The target was a SAM-dependent methyltransferase.

Target sequence: MTGPDAPQPPALSESSQPIGGPETFFIRCGYRSRSEVEYFLDETDDTVTWQPDVYPYAAERAKELGRDVVIDIGCGRAGKLASLAAEHPDWTFVGVDFGDNLRWCHDNHPFGQWVEADLESAERLPLDPDLVRRSVVICSDVIEHLVDPAPALSLILALLQEGSAAAVLSTPARECRSGYDTPGPPRNPSHVREWASDEFQALLRESGFEIHYAGLTRSDDASNGLSTQLLLVGVGGTEVGEQ

Starting minibinder sequence: VKSAFGEPKPGDTPIERERHELKKGIDEAENAIVELRMEGPTPANKARIAELQAIELDLWARLRAAR

The predicted pose of the binder on its target:
Amino acid sequence: MTGPDAPQPPALSESSQPIGGPETFFIRCGYRSRSEVEYFLDETDDTVTWQPDVYPYAAERAKELGRDVVIDIGCGRAGKLASLAAEHPDWTFVGVDFGDNLRWCHDNHPFGQWVEADLESAERLPLDPDLVRRSVVICSDVIEHLVDPAPALSLILALLQEGSAAAVLSTPARECRSGYDTPGPPRNPSHVREWASDEFQALLRESGFEIHYAGLTRSDDASNGLSTQLLLVGVGGTEVGEQ
Amino acid sequence: VKSAFGEPKPGDTPIERERHELKKGIDEAENAIVELRMEGPTPANKARIAELQAIELDLWARLRAAR
């Protein structure tokens, strides 16, 4: 007798280390983060566009939320921001970075306002409050480079509390790349750690963010695979974006 | 750091060409790993992922050395 009353197979129970706490930025127990960034990559010579869908996603959220300012936290040399500025000539663009990246932006990107901040130590940005209230925030593939991500998260949270409508965050999805259970550190020596999606969402919630969307996006325009986390976040009382 | 890298031509020097090819190889390995994980955790896919991960580590080491 075969039939529908056959017992269900037991769920495969694989013991994973539990999600960590605030002391490890919610990375699971046993993961080995780097103590410093070992290497820096320059994006201007690459044959692919990295994370090509993050900035268009943020622009669509800005339109839906009636915002015409984009604040890009960790803008690099701002190639993707420049593409967005070409599509939205009536918008205002603010890029936040430091050192050679910021100098390059000053020299090459007259469209934007370029603000110097060290994202591992700066606690506030010297921005016009009216600018912040008109804005959405981007922080794309920055946080995995930071030994201490807490100051950068505090800056983003402060912008949301000061009236920015939403923030769009992106970072590698460890479960799609090295694998959920890999002990670290990441193979990319410029990455301190790579969160799994559940870990990063725990970090954001415990930091005071509301998560309005969490999903995956492409790591570059030469791949169909989805291996980068994409999140839309706000604070209590912000407008809800689309699921 | 005071690097003025805004205008190098990647195809003009051997070291710049080498760095470009190493970055490309790293990206290709990463994308292949992602695709194999999407197919599922068969023994063949797990073995290939391990090979690609080892290749990627070597490429990173060579990229760090090619400066």

All structures and outcomes here were computed, and none was confirmed by experiment.

The first mutant changed binder serine 3, a loop residue with no steady target contact, to tyrosine. With this mutation, predicted binding got far worse. The binder could no longer be placed reliably on the target, and the contacts offered no explanation.

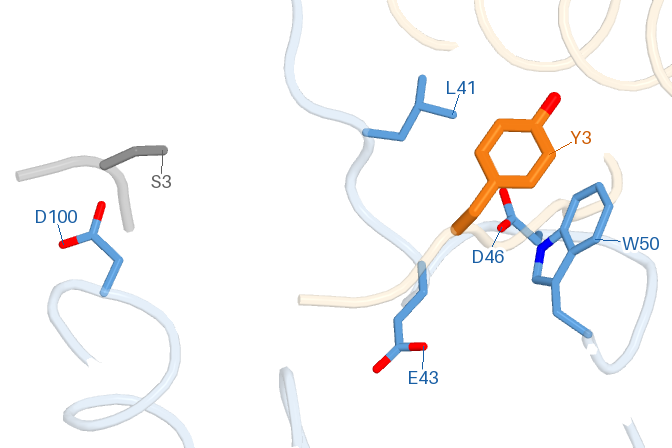
Serine 3 to tyrosine, overlaid on the earlier pose, with the old side chain gray, the new one orange and target residues including Glu43, Asp46 and Trp50 blue. Only one of the repeated predictions is pictured each time, with dashes for its possible hydrogen bonds; a bond that most other predictions lack is treated as absent in the text.

Asparagine 31, in the binder's first helix, rested against target Ser223 and was changed to leucine. Compared with the starting design, the mutant was predicted to bind far more weakly. No dependable complex emerged, perhaps because a hydrophobic side chain suited this polar target loop poorly.

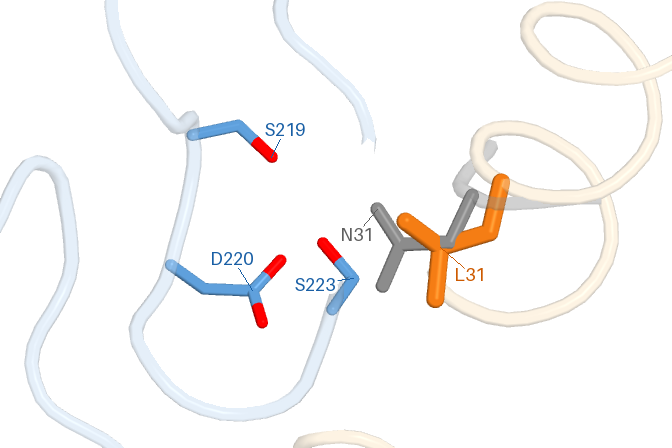
Asparagine 31 to leucine, with target Ser219, Asp220 and Ser223.

Binder glutamate 30, which formed a salt bridge from the first helix to target Arg187, was shortened to aspartate. Following this mutation, the binder was expected to hold the target far less tightly. Its position became uncertain. Aspartate kept the charge but, being one methylene shorter, may have failed to reach the arginine.

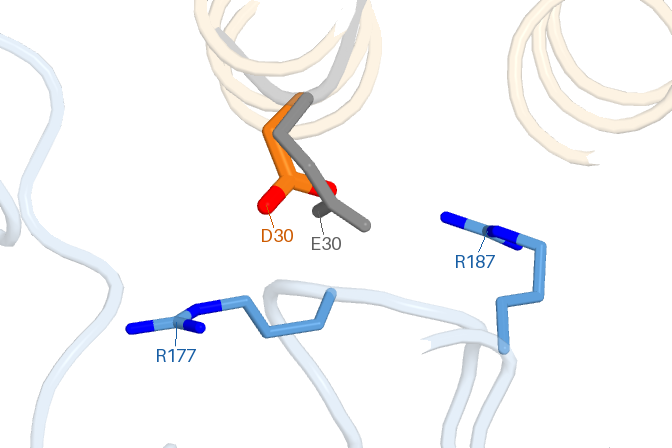
Glutamate 30 to aspartate, with target Arg177 and Arg187.

Next, binder phenylalanine 5, a loop residue without a consistent target partner, became tyrosine. The mutant gained a great deal of predicted affinity and became the best design so far. Tyr5 lay against target Val48 and Trp50, and elsewhere binder Met38 met target Gly225. The only addition was a hydroxyl, which may have helped the ring settle on a hydrophobic patch with polar edges.

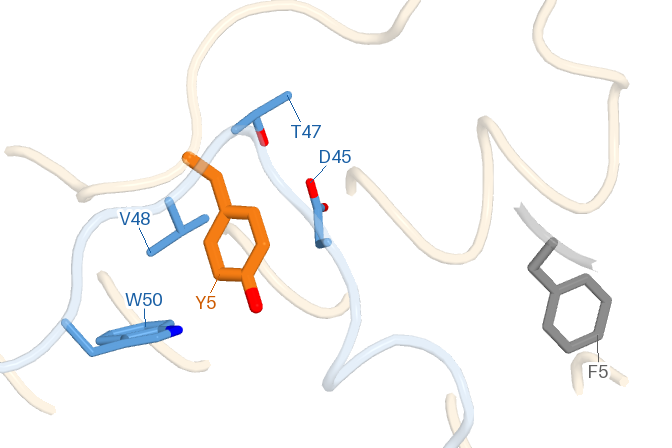
Phenylalanine 5 to tyrosine, with the old binder overlaid on the new pose near target Thr47, Val48 and Trp50.

With Tyr5 retained, glutamine 53 in the binder's second helix was changed to lysine. The glutamine had made a hydrogen bond to the backbone of target Ser178. Modelled binding got far worse, and no trustworthy arrangement was found. The new positive charge may have been too near binder Arg37, which bonded to the same stretch of backbone.

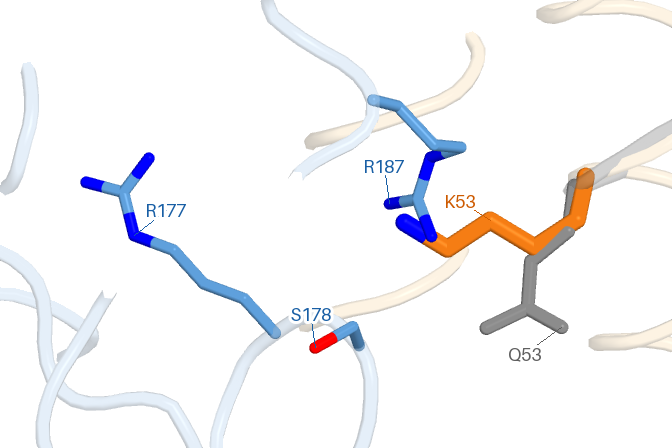
Glutamine 53 to lysine, overlaid on the earlier pose, with target Arg177, Ser178 and Arg187.

A double mutant changed binder glutamate 56 to aspartate and arginine 67 to glutamine. Glu56, in the second helix, had leaned on target Arg187 and paired with its charge, while the terminal Arg67 had formed a salt bridge with target Glu38. Against the best design so far, the mutant was computed to bind far more weakly. It had no clear binding position. Disruption of either salt bridge could have been responsible.

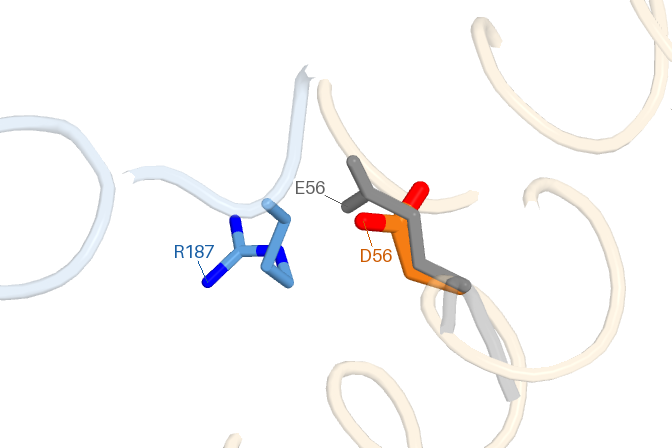
Glutamate 56 to aspartate, overlaid on the earlier pose, with target Arg187.

Binder arginine 37, in the first helix, was changed to phenylalanine. It had touched target Cys176 and hydrogen-bonded to the backbone of target Arg177 and Ser178. After this mutation, the binder was predicted to bind far less tightly, and its placement was unreliable. A phenyl ring has no hydrogen-bond donor, which probably made it a poor partner for exposed backbone.

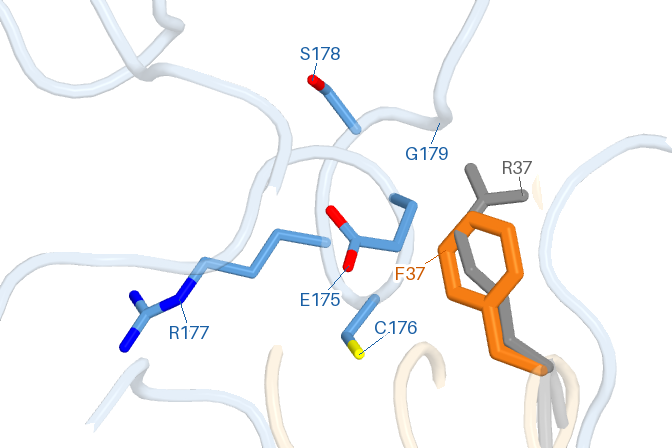
Arginine 37 to phenylalanine, overlaid on the earlier pose, with target Cys176, Arg177 and Ser178.

Binder glutamate 56, the salt-bridge partner of target Arg187, was then changed to asparagine. The mutant lost much of its predicted affinity and yielded no convincing complex. Asparagine is both neutral and shorter, so the loss suggested that this position needed glutamate's charge, its reach or both.

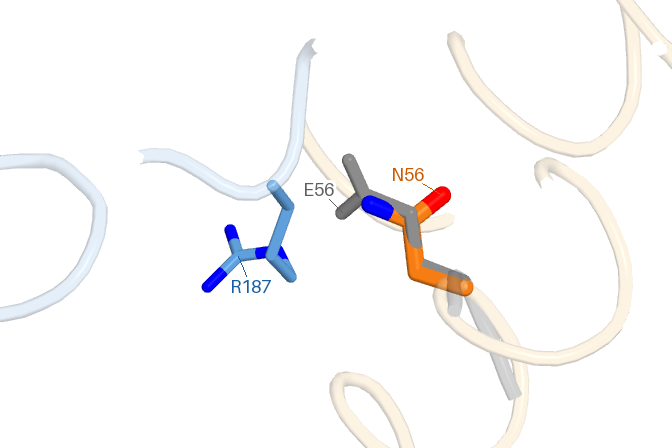
Glutamate 56 to asparagine, overlaid on the earlier pose, with target Arg187.

In the binder's second helix, glutamine 53 was changed to histidine together with tryptophan 60 to methionine. Gln53 had bonded to the backbone of target Ser178, and Trp60 had nestled against target Phe40, Arg187, Asn188 and Pro189. With this pair, computed binding got far worse, and the binder's position was left unresolved. Loss of the broad indole surface was a plausible cause, although neither mutation was tested alone.

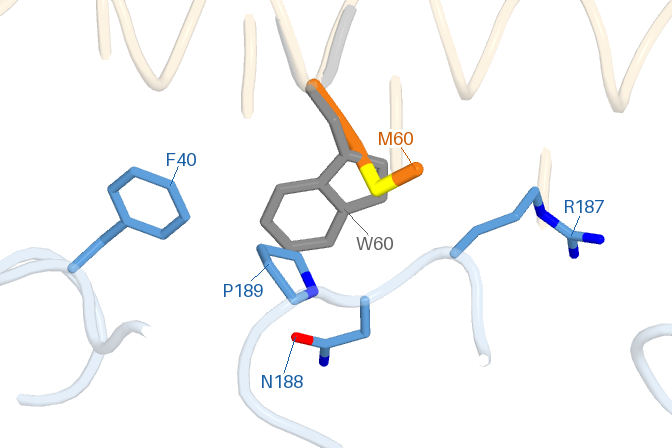
Tryptophan 60 to methionine, overlaid on the earlier pose, with target Phe40, Arg187, Asn188 and Pro189.

Binder asparagine 31, still touching target Ser223, was changed to glycine. Relative to the best design so far, the mutant was expected to bind far more weakly. No reliable contacts could be assigned. Glycine may have loosened the helix, and together with the leucine result this suggested a preference for a modest polar side chain.

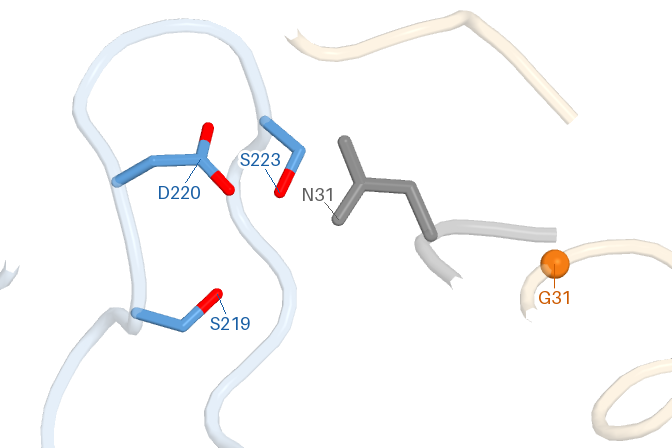
Asparagine 31 to glycine, with target Ser219, Asp220 and Ser223.

The next mutant combined binder arginine 37 to asparagine with glutamine 53 to lysine. Both old residues had bonded to the backbone of target Ser178, and Arg37 had also contacted target Cys176 and Arg177. Following these mutations, the binder was predicted to bind more tightly, and both were carried forward with Tyr5.

Asn37 hydrogen-bonded to the backbone of target Cys176 and Arg177. Lys53 kept the backbone bond to target Ser178, added a hydrogen bond to target Thr182, and lay against target Ser178 and Arg187 despite the latter's like charge. Binder Asn31 and Met38 lost their respective contacts with target Ser223 and Gly225. Since Lys53 had fared badly alongside Arg37, the smaller, neutral asparagine may have relieved crowding or repulsion. Asn37 was not tried alone, so the gain belonged to the pair.

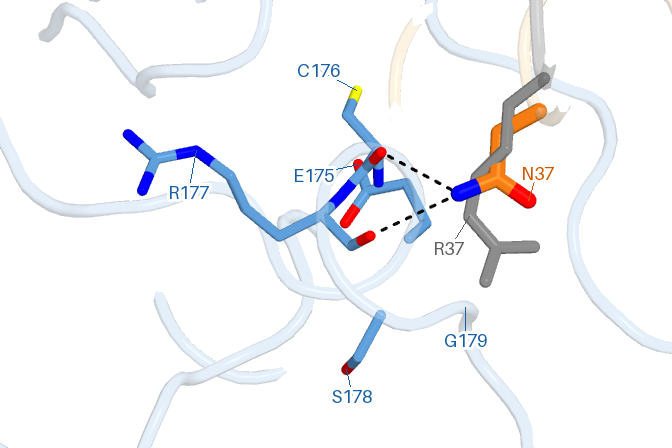
Arginine 37 to asparagine, with target Cys176, Arg177 and Ser178.

In the binder's first helix, glutamate 30 was changed to alanine and isoleucine 33 to proline. Glu30 had paired with target Arg187, whereas Ile33 had only grazed target Arg177 and Arg187. The mutant suffered a large loss of predicted affinity and could not be positioned with confidence. Alanine could not form the salt bridge and proline probably distorted the helix, but their effects could not be separated.

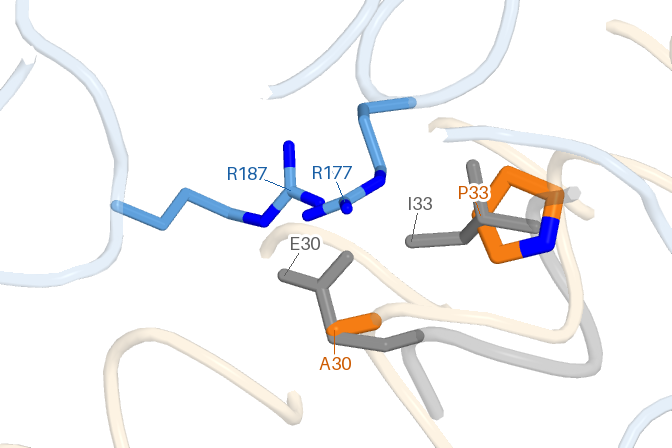
Glutamate 30 to alanine and isoleucine 33 to proline, overlaid on the earlier pose, with target Arg177 and Arg187.

Binder tyrosine 5, which lay on target Val48 and Trp50, was changed to tryptophan. Here, modelled binding got far worse. Trp5 kept only the contact with target Trp50, the binder shifted, and its Ala4 came away from target Asp220. The larger ring system apparently did not fit where tyrosine had.

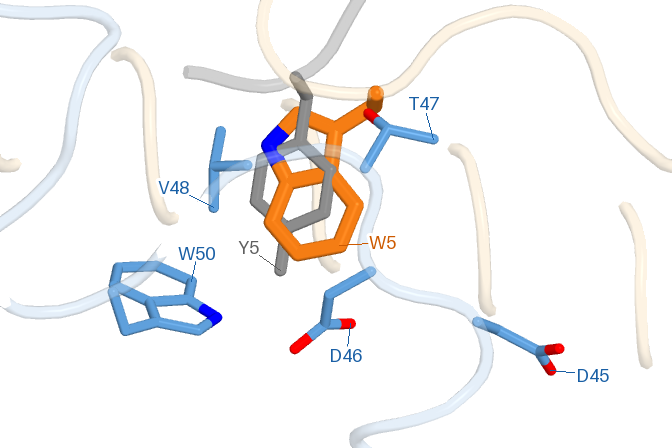
Tyrosine 5 to tryptophan, with target Thr47, Val48 and Trp50.

Binder lysine 2, a loop residue that just brushed target Ala222, became glycine. The mutant and the best design so far were predicted to bind about equally, and the mutation was not kept. Gly2 had no lasting target contact, suggesting that the lysine's light touch had contributed little.

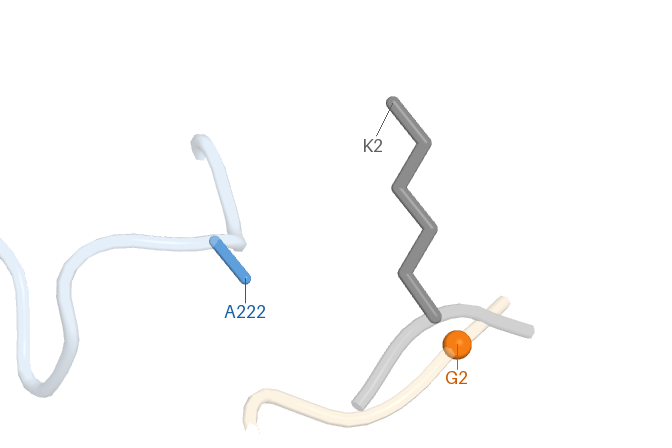
Lysine 2 to glycine, with target Ala222.

Binder lysine 9, a loop residue in a salt bridge with target Asp45, was changed to tyrosine. After this mutation, the binder was expected to bind less tightly. Tyr9 hardly reached Asp45, binder Ala4 lost contact with target Asp220, and binder Tyr5 left target Trp50. The salt bridge had probably helped hold the whole loop in place.

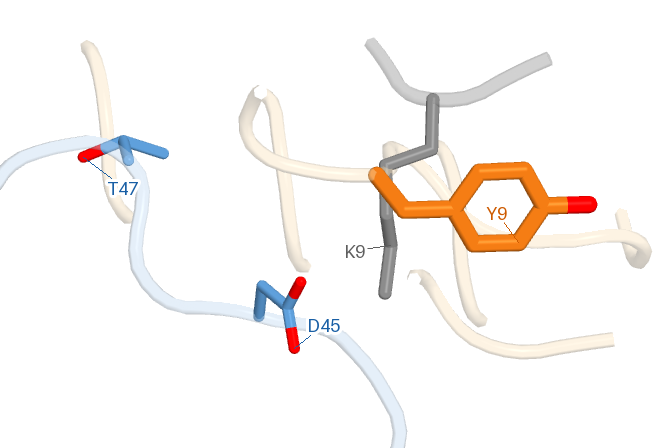
Lysine 9 to tyrosine, with target Asp45 and Thr47.

Another mutant changed binder tyrosine 5 to valine and arginine 19 to lysine. Tyr5 had covered target Val48 and Trp50, and Arg19, in the first helix, had formed a salt bridge with target Asp42. The mutant lost a great deal of computed affinity, and no credible complex resulted. Valine may have been too small for the patch, or lysine a poorer partner for the aspartate.

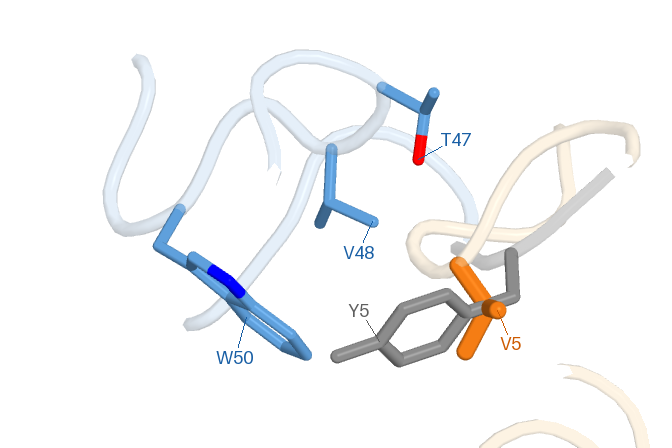
Tyrosine 5 to valine, overlaid on the earlier pose, with target Thr47, Val48 and Trp50.

The best design overall carried phenylalanine 5 to tyrosine, arginine 37 to asparagine and glutamine 53 to lysine. Its interface was modelled with confidence, and it was predicted to bind far better than the starting design.

Final sequence: VKSAYGEPKPGDTPIERERHELKKGIDEAENAIVELNMEGPTPANKARIAELKAIELDLWARLRAAR

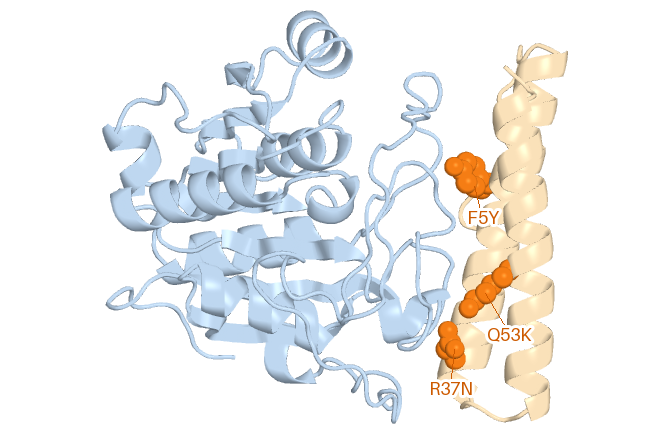
The final complex, with the target pale blue, the binder pale orange and the side chains changed from the start shown as orange spheres.

Against this target, the predictions favored a binder loop with tyrosine at position 5 on target Val48 and Trp50, supported by lysine at position 9 opposite target Asp45. On the helices, they favored glutamates at positions 30 and 56 around target Arg187, asparagine at 31, and the hydrogen-bond donors Asn37 and Lys53 together along the target backbone from Cys176 to Ser178. The best model also kept the large aromatic Trp60 against target Phe40 and Arg187 to Pro189, and paired binder Arg19 and Arg64 with target Asp42 and Glu38, although none of these binder residues was varied alone.

The predictions disfavored shortening Glu30, swapping Glu56 for asparagine, and combining Lys53 with Arg37. They also went against leucine or glycine at binder position 31, tryptophan at 5, and the aromatic side chains tried at 3, 9 and 37.